Researcher: The target is a bacterial cinnamoyl ester hydrolase, or possibly one domain of it: MPDDVYAACCPCRDMLDLLANKWSALALGALEDGPRRFGSLRTRLEGISPKVLTVTLRKLEEHGLVTREVFAEVPLRVEYELTPLGRDACAPLAHLRTWVESNIHRFPAAA

The starting binder is an antibody Fv: VH: EVQLVESGGGLVQPGGSLRLSCAASGYDFGFNSINWVRQAPGKGLEWMGWIRTYTGGTIYADSVKGRFTFSLDTSKSTAYLQMNSLRAEDTAVYYCARELGGSGLDYWGQGTLVTVSS VL: DIQMTQSPSSLSASVGDRVTITCKASQNVHNWLAWYQQKPGKAPKALIYSASTLQSGVPYRFSGSGSGTDFTLTISSLQPEDFATYYCQQYRTQRYTFGQGTKVEIK

Backbone model:
Amino acid sequence: MPDDVYAACCPCRDMLDLLANKWSALALGALEDGPRRFGSLRTRLEGISPKVLTVTLRKLEEHGLVTREVFAEVPLRVEYELTPLGRDACAPLAHLRTWVESNIHRFPAAA
Amino acid sequence: EVQLVESGGGLVQPGGSLRLSCAASGYDFGFNSINWVRQAPGKGLEWMGWIRTYTGGTIYADSVKGRFTFSLDTSKSTAYLQMNSLRAEDTAVYYCARELGGSGLDYWGQGTLVTVSS
Amino acid sequence: DIQMTQSPSSLSASVGDRVTITCKASQNVHNWLAWYQQKPGKAPKALIYSASTLQSGVPYRFSGSGSGTDFTLTISSLQPEDFATYYCQQYRTQRYTFGQGTKVEIK
Repeated sequence: MPDDVYAACCPCRDMLDLLANKWSALALGALEDGPRRFGSLRTRLEGISPKVLTVTLRKLEEHGLVTREVFAEVPLRVEYELTPLGRDACAPLAHLRTWVESNIHRFPAAA
Repeated sequence: EVQLVESGGGLVQPGGSLRLSCAASGYDFGFNSINWVRQAPGKGLEWMGWIRTYTGGTIYADSVKGRFTFSLDTSKSTAYLQMNSLRAEDTAVYYCARELGGSGLDYWGQGTLVTVSS
Repeated sequence: DIQMTQSPSSLSASVGDRVTITCKASQNVHNWLAWYQQKPGKAPKALIYSASTLQSGVPYRFSGSGSGTDFTLTISSLQPEDFATYYCQQYRTQRYTFGQGTKVEIK
């Protein structure tokens, strides 16, 4: 079947669901400048719980957007880094983020 | 059709400056990185760095850092390479290349020659 | 930076030959490895990305294999238009590097 996000069977819909998630989008953006450790990501993503960040990073890794690198040190150093595909996915997300930030005054107050 | 066209190459004296342009067409310019790659006569390809068209973020190879600057005019779908303090070893054909979707450098311009000679 | 070393630096072959070019990375690049073809006086042309995926319009006689640090470009039956210089390139990191090139000449 051709790729059609409006078709129920399209795998595009699973990817759209992942990328449209707030924490996925913010995590990818936080990695645009280079690799980060888990704690650095938590600090950057204000308000995220460790459980939610763990699930978010696992999903991004499973979909080929982020790699988890382990360095044999004491204590063990673990870093997360964008894959080339993850770097490319950052472009549409940056446009969305910028539009929201520039237009937030136009949105009515939340009910 | 995706097209990249470099321009602005020419002969320049050591210590001089030159600005190259990379005009892009046939795709949405704001969703990719533009890479600059050069090739000295008879030599291999040397990656010089990239610029993200959606943020303006850049990375430079050590060989050009501090002397060369990438920039954009997104309204013209154009990337620029400003070269300062040029040296004879900067003589090369300069290419721009698009990077999209984890597919490497999938489209390249034809190149523009820069000759640095006294 | 990750260094990319190609072997051989040049080779001579006849039309119809099977040609194999190798590329070794100094560090793991997973499968984020591309191959390019460059004819004299022309811009490089993308052949393969992700180690083994053919770019659109590239003839099926070209194939790529490998992962991690060791990669191979194979031309199954060399044609007259395949005489060129071939480059590998890693894009696993944000600082890209090319191999030094392999020149394929007619015997």

Where do they meet?

Modeller: Every structure here is computed, and every verdict on binding is a prediction from a modelled interface, not a measurement. H: and L: mark the binder's heavy and light chains, and unprefixed residues are the target's. Numbering is sequential along each chain, not an antibody scheme.

H:Phe31 and H:Tyr54 lie against a largely nonpolar helical patch around Ala91 and His95. L:Trp32 covers Thr67, Thr83 and Pro84, while CDR-L3 reaches Glu32, Glu69 and Arg87.

Researcher: How would binding shift with H:leucine 100 to arginine?

Modeller: It would probably not shift. This CDR-H3 residue only grazes Asp88, whether leucine or arginine, so the new charge finds no salt bridge. The L:His30 hydrogen bond to Glu69 and the L:Trp32 contact with Thr67 also disappear. We keep the starting design.

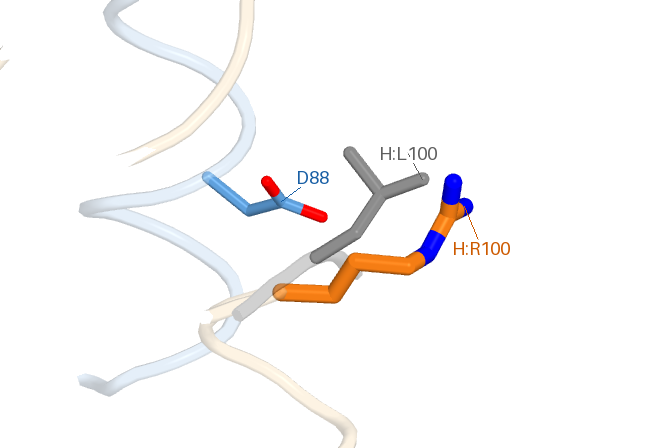
H:leucine 100 to arginine near Asp88, with the old side chain gray, the new one orange and target residues blue. The close-ups each come from a single predicted structure, whose polar contacts are dashed; a bond that most other predictions lack is treated as absent in the text.

Researcher: Does H:tyrosine 54 to phenylalanine tend to improve or spoil binding?

Modeller: It is predicted to spoil it, so the tyrosine stays. From CDR-H2, it rests against Cys90, Ala91, Ala94 and His95. The variant cannot be placed reliably. Only a hydroxyl is removed, which suggests that group matters, though the starting contacts do not show why.

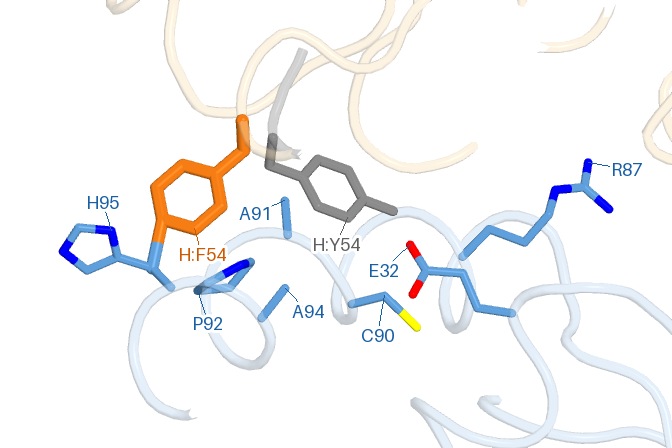
H:tyrosine 54 to phenylalanine, with Cys90, Ala91, Ala94 and His95.

Researcher: Does H:arginine 52 to leucine lose or gain affinity?

Modeller: It is predicted to lose affinity and is set aside. This CDR-H2 arginine only brushes Glu32 and Arg87, and the leucine variant has no dependable pose. Such charged surroundings may suit a polar side chain better, but those faint contacts explain little.

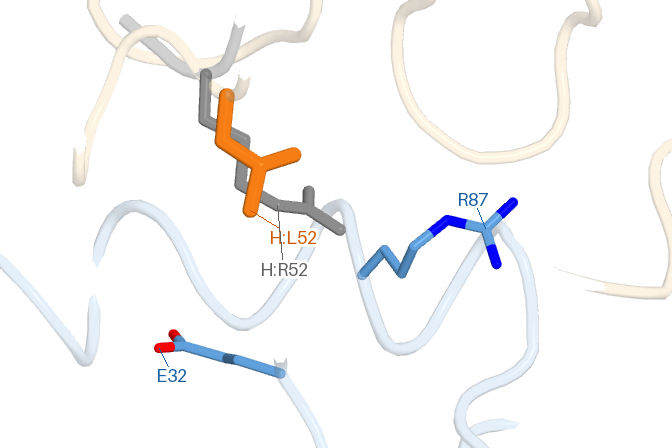
H:arginine 52 to leucine, with Glu32 and Arg87.

Researcher: Should I expect L:threonine 93 to arginine to boost binding?

Modeller: Yes, a large boost is predicted, making this the best design so far. The CDR-L3 threonine hardly reaches Arg87, whereas arginine forms salt bridges with Glu69 and Glu81 and lies along Glu81. H:Arg52 also pairs with Asp33, although L:His30 loses its bond to Glu69. A long, positive side chain seems to suit these acidic strands.

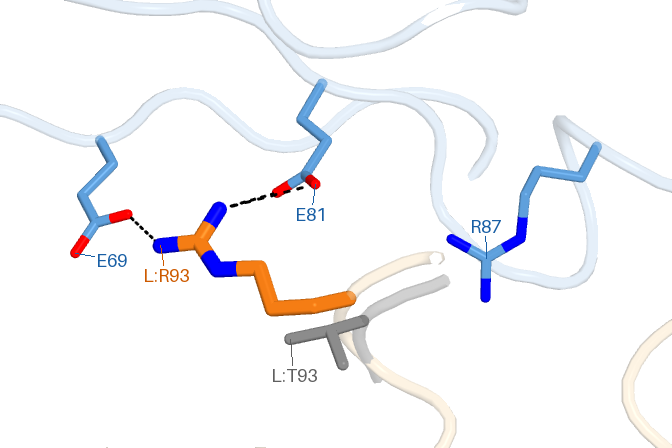
L:threonine 93 to arginine, with Glu69, Glu81 and Arg87.

Researcher: Would one anticipate weaker binding from H:tyrosine 54 to valine with L:tyrosine 91 to glutamine?

Modeller: Yes, much weaker binding is anticipated, and neither is kept. H:Tyr54 covers the helical patch, while L:Tyr91 leans on Pro84 and hydrogen-bonds to Arg87 through its backbone. With both rings gone, no convincing pose emerges. Valine may be too short to span the patch, but the two effects cannot be separated.

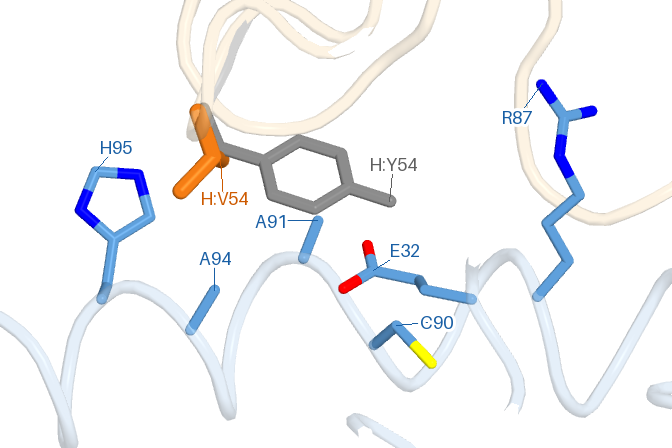
H:tyrosine 54 to valine, with Cys90, Ala91, Ala94 and His95.

Researcher: What happens to binding with H:glycine 102 to threonine and L:arginine 92 to aspartate?

Modeller: It would probably stay about the same. Glycine only skims Pro84, while threonine contacts Leu85 and hydrogen-bonds to Asp88. Aspartate keeps the backbone bond to Arg87 but forfeits the salt bridge with Glu69. Elsewhere, L:Gln94 gains Glu81, H:Arg52 loses Asp33, and L:Trp32 slips off Thr67 and Thr83. Gains and losses may cancel, and neither change is adopted.

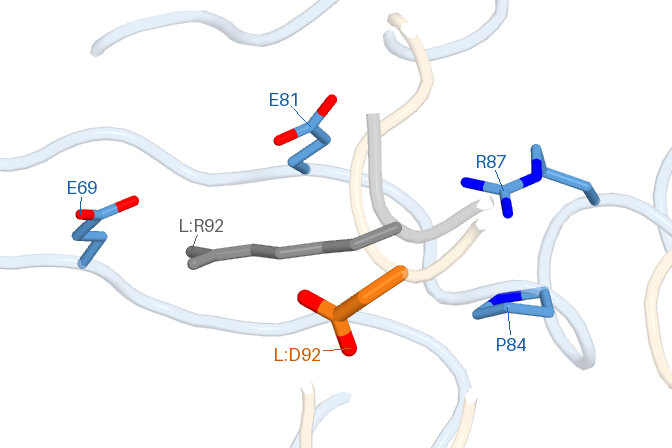
L:arginine 92 to aspartate, with Glu69, Glu81, Pro84 and Arg87.

Researcher: Do H:aspartate 106 to alanine and L:tyrosine 91 to methionine together improve or spoil binding?

Modeller: They are predicted to improve it, and both carry forward. H:106, in CDR-H3, has no lasting target contact in either form. Methionine gives up Pro84 but retains the backbone bond to Arg87.

The charges rearrange around them. H:Glu99 pairs with Arg87, and L:Arg92 gains Glu81 while losing its backbone bond to Arg87. The H:Arg52 bridge to Asp33 and the L:Arg93 bridge to Glu69 go, and L:Arg93 nears the like-charged Arg77. The benefit may be indirect, and neither change can be credited alone.

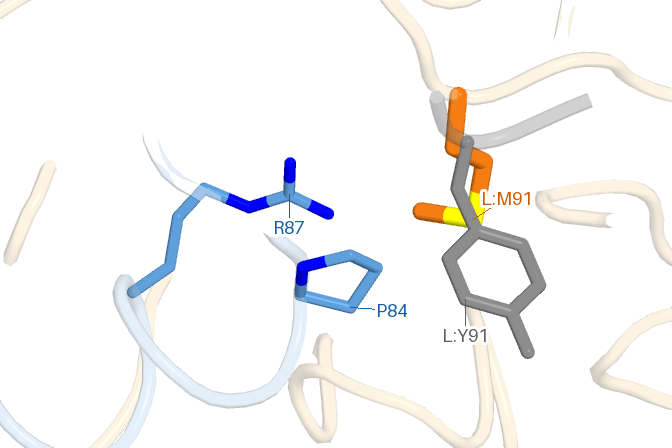
L:tyrosine 91 to methionine, with Pro84 and Arg87.

Researcher: Does H:leucine 100 to serine with H:leucine 105 to methionine lose or gain affinity?

Modeller: Neither gain nor loss is predicted, so both leucines remain. Serine turns a glancing contact with Asp88 into a hydrogen bond, but L:Tyr96 loses one to Arg87, perhaps offsetting it. Neither residue at H:105 engages the target steadily.

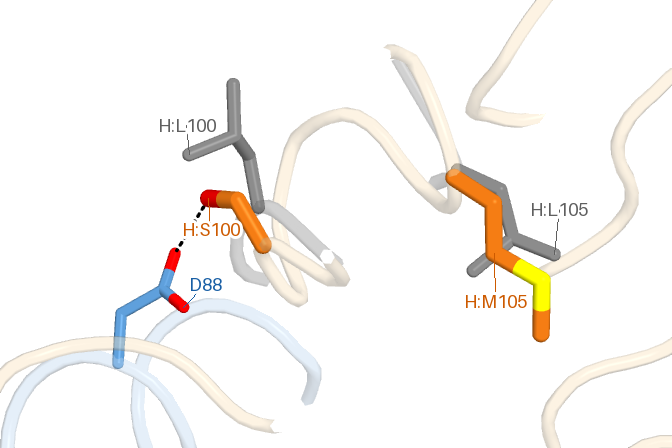
H:leucine 100 to serine and H:leucine 105 to methionine, with Asp88.

Researcher: Should I expect a boost from H:glycine 102 to histidine with L:histidine 30 to arginine?

Modeller: Yes, a boost is likely, and this candidate becomes the best design so far. At H:102, a side-chain hydrogen bond to Asp88 replaces the backbone bond that glycine makes by this stage. In CDR-L1, histidine scarcely meets Thr67, whereas the longer arginine lies against it and hydrogen-bonds to it. L:Tyr96 loses its bond to Arg87. Either new side chain could supply the gain.

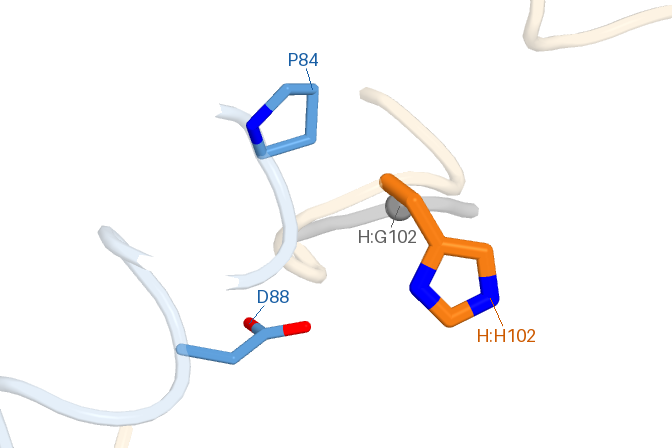
H:glycine 102 to histidine, with Pro84 and Asp88.

Researcher: Would one anticipate H:histidine 102 to alanine to bind less well?

Modeller: No, comparable binding is anticipated, and the histidine stays. Alanine loses the Asp88 hydrogen bond and only brushes Pro84 and Asp88. H:Glu99 loses its salt bridge, while L:Arg30 gains a bond to the Arg68 backbone. The histidine looks dispensable, which hints that L:Arg30 contributes more to the previous gain.

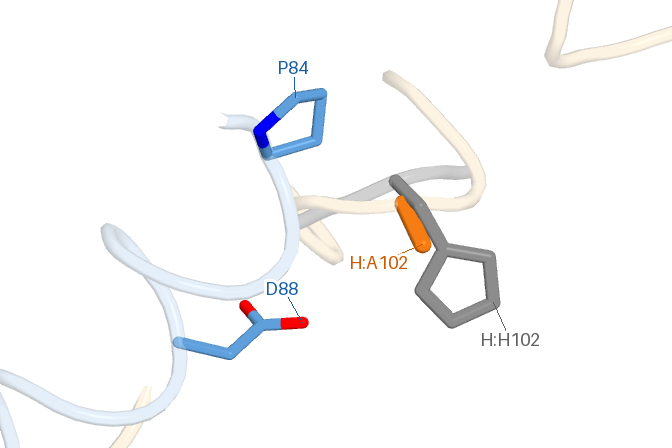
H:histidine 102 to alanine, with Pro84 and Asp88.

Researcher: How would binding shift with H:phenylalanine 31 to isoleucine and L:tryptophan 32 to serine?

Modeller: It would likely weaken sharply, so both rings stay. H:Phe31, in CDR-H1, sits against Ala91, Pro92 and His95, and L:Trp32 spans Thr67, Glu81, Thr83 and Pro84. The variant has no trustworthy placement. The smaller replacements probably bury less surface, though either might account for most of the loss.

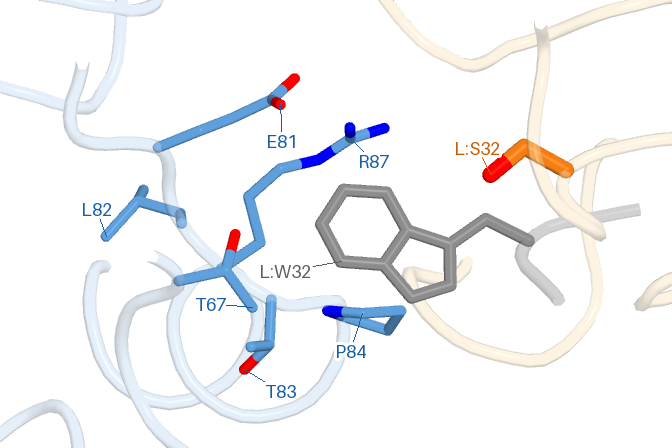
L:tryptophan 32 to serine, with Thr67, Glu81, Thr83 and Pro84.

Researcher: Does H:glycine 101 to leucine tend to improve or spoil binding?

Modeller: It is predicted to spoil it badly, and the glycine stays. Its backbone hydrogen bond to Asp88 gives way to a nonpolar side chain pressed against that carboxylate. L:Arg30 also loses its bond to Thr67, and easing H:Arg52 away from the like-charged Arg87 does not compensate. Glycine's small size or flexibility probably lets CDR-H3 approach closely.

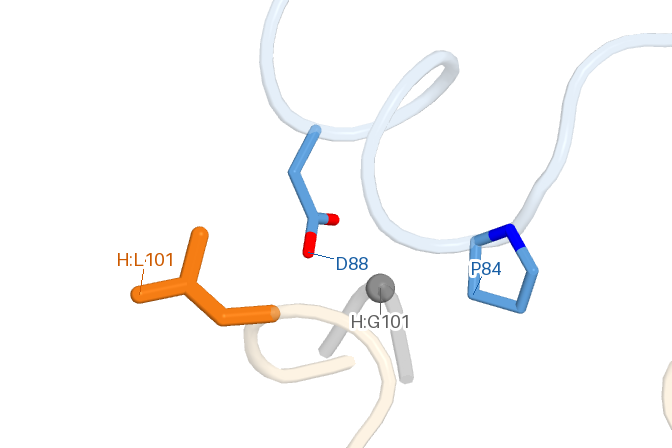
H:glycine 101 to leucine, with Pro84 and Asp88.

Researcher: Does H:tyrosine 54 to phenylalanine, now with L:tryptophan 32 to tyrosine, lose or gain affinity?

Modeller: A large loss is predicted, and neither is kept. Phenylalanine retains the helical contacts here, but the smaller ring at L:32 holds only Pro84, letting go of Thr67, Glu81 and Thr83. L:Arg92 bonds to Arg87 and L:Arg93 bridges to Glu81, yet the H:Glu99 salt bridge, the L:Arg30 bond to Thr67 and the L:Arg93 contact with Pro35 vanish. Reduced coverage at L:32 is a plausible cause, but the H:54 change is also unfavorable alone in the starting design.

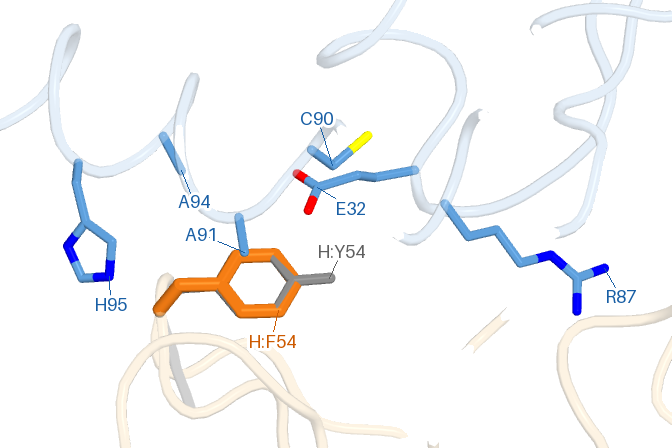
H:tyrosine 54 to phenylalanine, with Cys90, Ala91, Ala94 and His95.

Researcher: Should I expect H:glycine 101 to histidine with L:arginine 30 to alanine to boost binding?

Modeller: No, expect a steep decline, so neither is adopted. The original residues hydrogen-bond to Asp88 and Thr67 respectively, and the variant yields no reliable pose. Histidine may crowd H:101, as leucine seems to, while alanine cannot replace arginine's reach or hydrogen bond. Their shares are unknown.

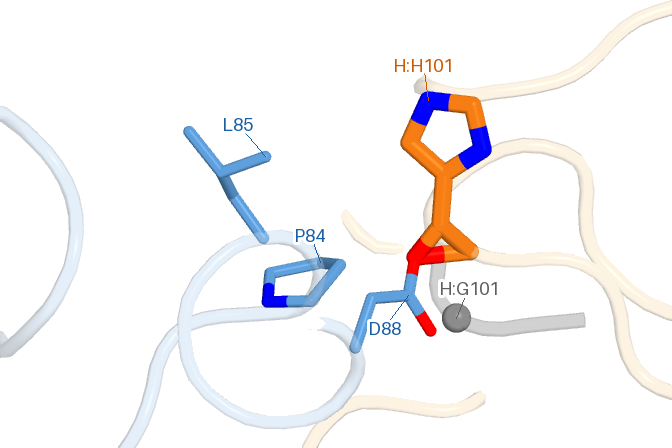
H:glycine 101 to histidine, with Pro84, Leu85 and Asp88.

Researcher: Would one anticipate weaker binding from H:glycine 30 to serine with L:arginine 93 to glycine?

Modeller: Yes, far weaker binding is anticipated, and both are dropped. Serine preserves the backbone bond from H:30 to His95. L:Arg93, despite nearby Arg77, now lies against Pro35 and bridges to Glu79. Glycine loses both, offering only backbone bonds to Glu81 and Arg87. H:Tyr54 gains a bond to Glu32, while H:Glu99 loses Arg87. The missing arginine is the likelier cause, though it is not isolated.

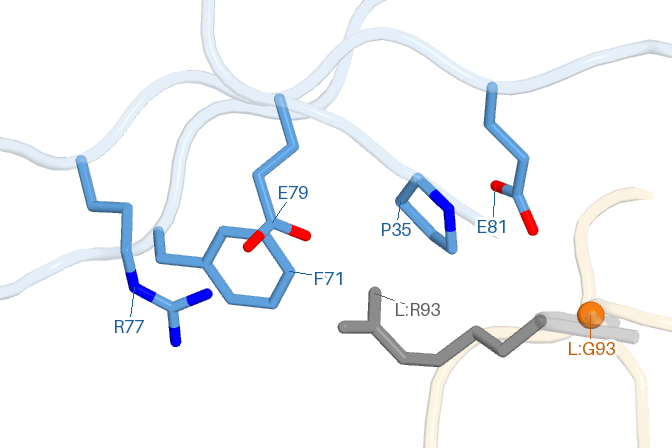
L:arginine 93 to glycine, with Pro35, Arg77, Glu79 and Glu81.

Researcher: How would binding shift with L:arginine 30 to histidine and L:arginine 93 to tyrosine?

Modeller: It would likely weaken, so both arginines stay. Histidine only skims Thr67, Glu69 and Glu81, without the Thr67 hydrogen bond. Tyrosine rests on Pro35 and Glu81 but cannot form the Glu79 salt bridge. Nearby, H:Arg52 settles against Arg87, L:Arg92 against Glu81, and L:Gln94 trades packing on Gly34 for a hydrogen bond. Packing apparently does not make up for the two arginines in this acidic region.

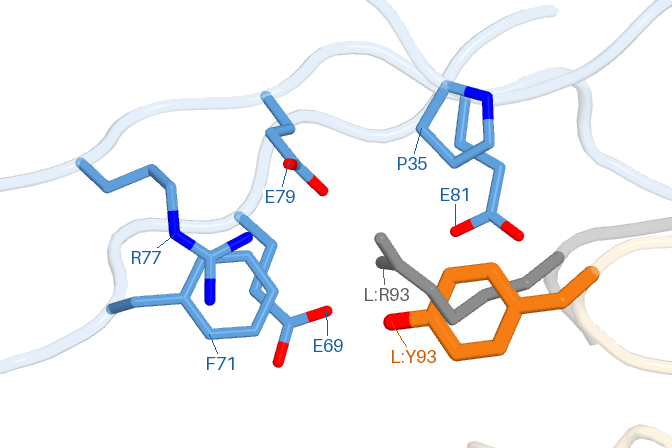
L:arginine 93 to tyrosine, with Pro35, Glu69, Glu79 and Glu81.

Researcher: Which design comes out best overall?

Modeller: The one combining L:threonine 93 to arginine, H:aspartate 106 to alanine, L:tyrosine 91 to methionine, H:glycine 102 to histidine and L:histidine 30 to arginine. It has a confidently modelled interface and is predicted to bind far better than the start.

Its sequence is: VH: EVQLVESGGGLVQPGGSLRLSCAASGYDFGFNSINWVRQAPGKGLEWMGWIRTYTGGTIYADSVKGRFTFSLDTSKSTAYLQMNSLRAEDTAVYYCARELGHSGLAYWGQGTLVTVSS VL: DIQMTQSPSSLSASVGDRVTITCKASQNVRNWLAWYQQKPGKAPKALIYSASTLQSGVPYRFSGSGSGTDFTLTISSLQPEDFATYYCQQMRRQRYTFGQGTKVEIK

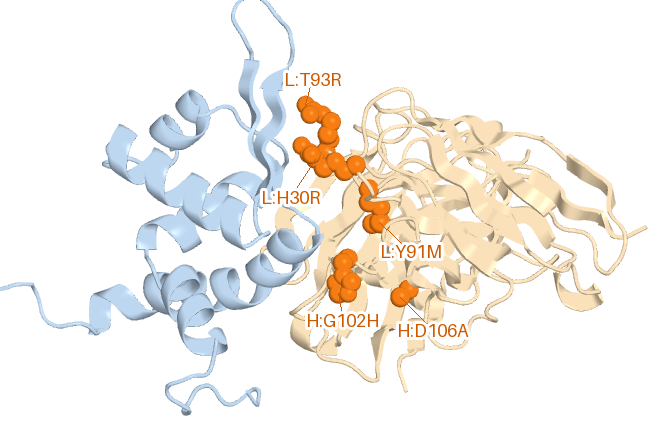
The whole final complex, with the target pale blue, the binder pale orange and side chains that differ from the start as orange spheres.

Researcher: What does this target want from a binder?

Modeller: The predictions favor broad aromatic cover, with H:Phe31 and H:Tyr54 on the helix from Cys90 to His95, and L:Trp32 over Thr67, Glu81, Thr83 and Pro84. They favor long, positive side chains at the acidic strands, most clearly L:Arg93 near Glu79 and Glu81, and probably L:Arg30 at Thr67. L:Arg92 pairs with Glu69 and Glu81, though its necessity is less certain.

Beside Asp88, they favor glycine at H:101, while H:100 and H:102 tolerate several side chains. L:Met91 and H:Ala106 are supported only as a pair. The predictions argue against bulk at H:101, leucine at H:52, removing the H:Tyr54 hydroxyl, shrinking the H:31 and L:32 rings, and giving up the charge at L:93.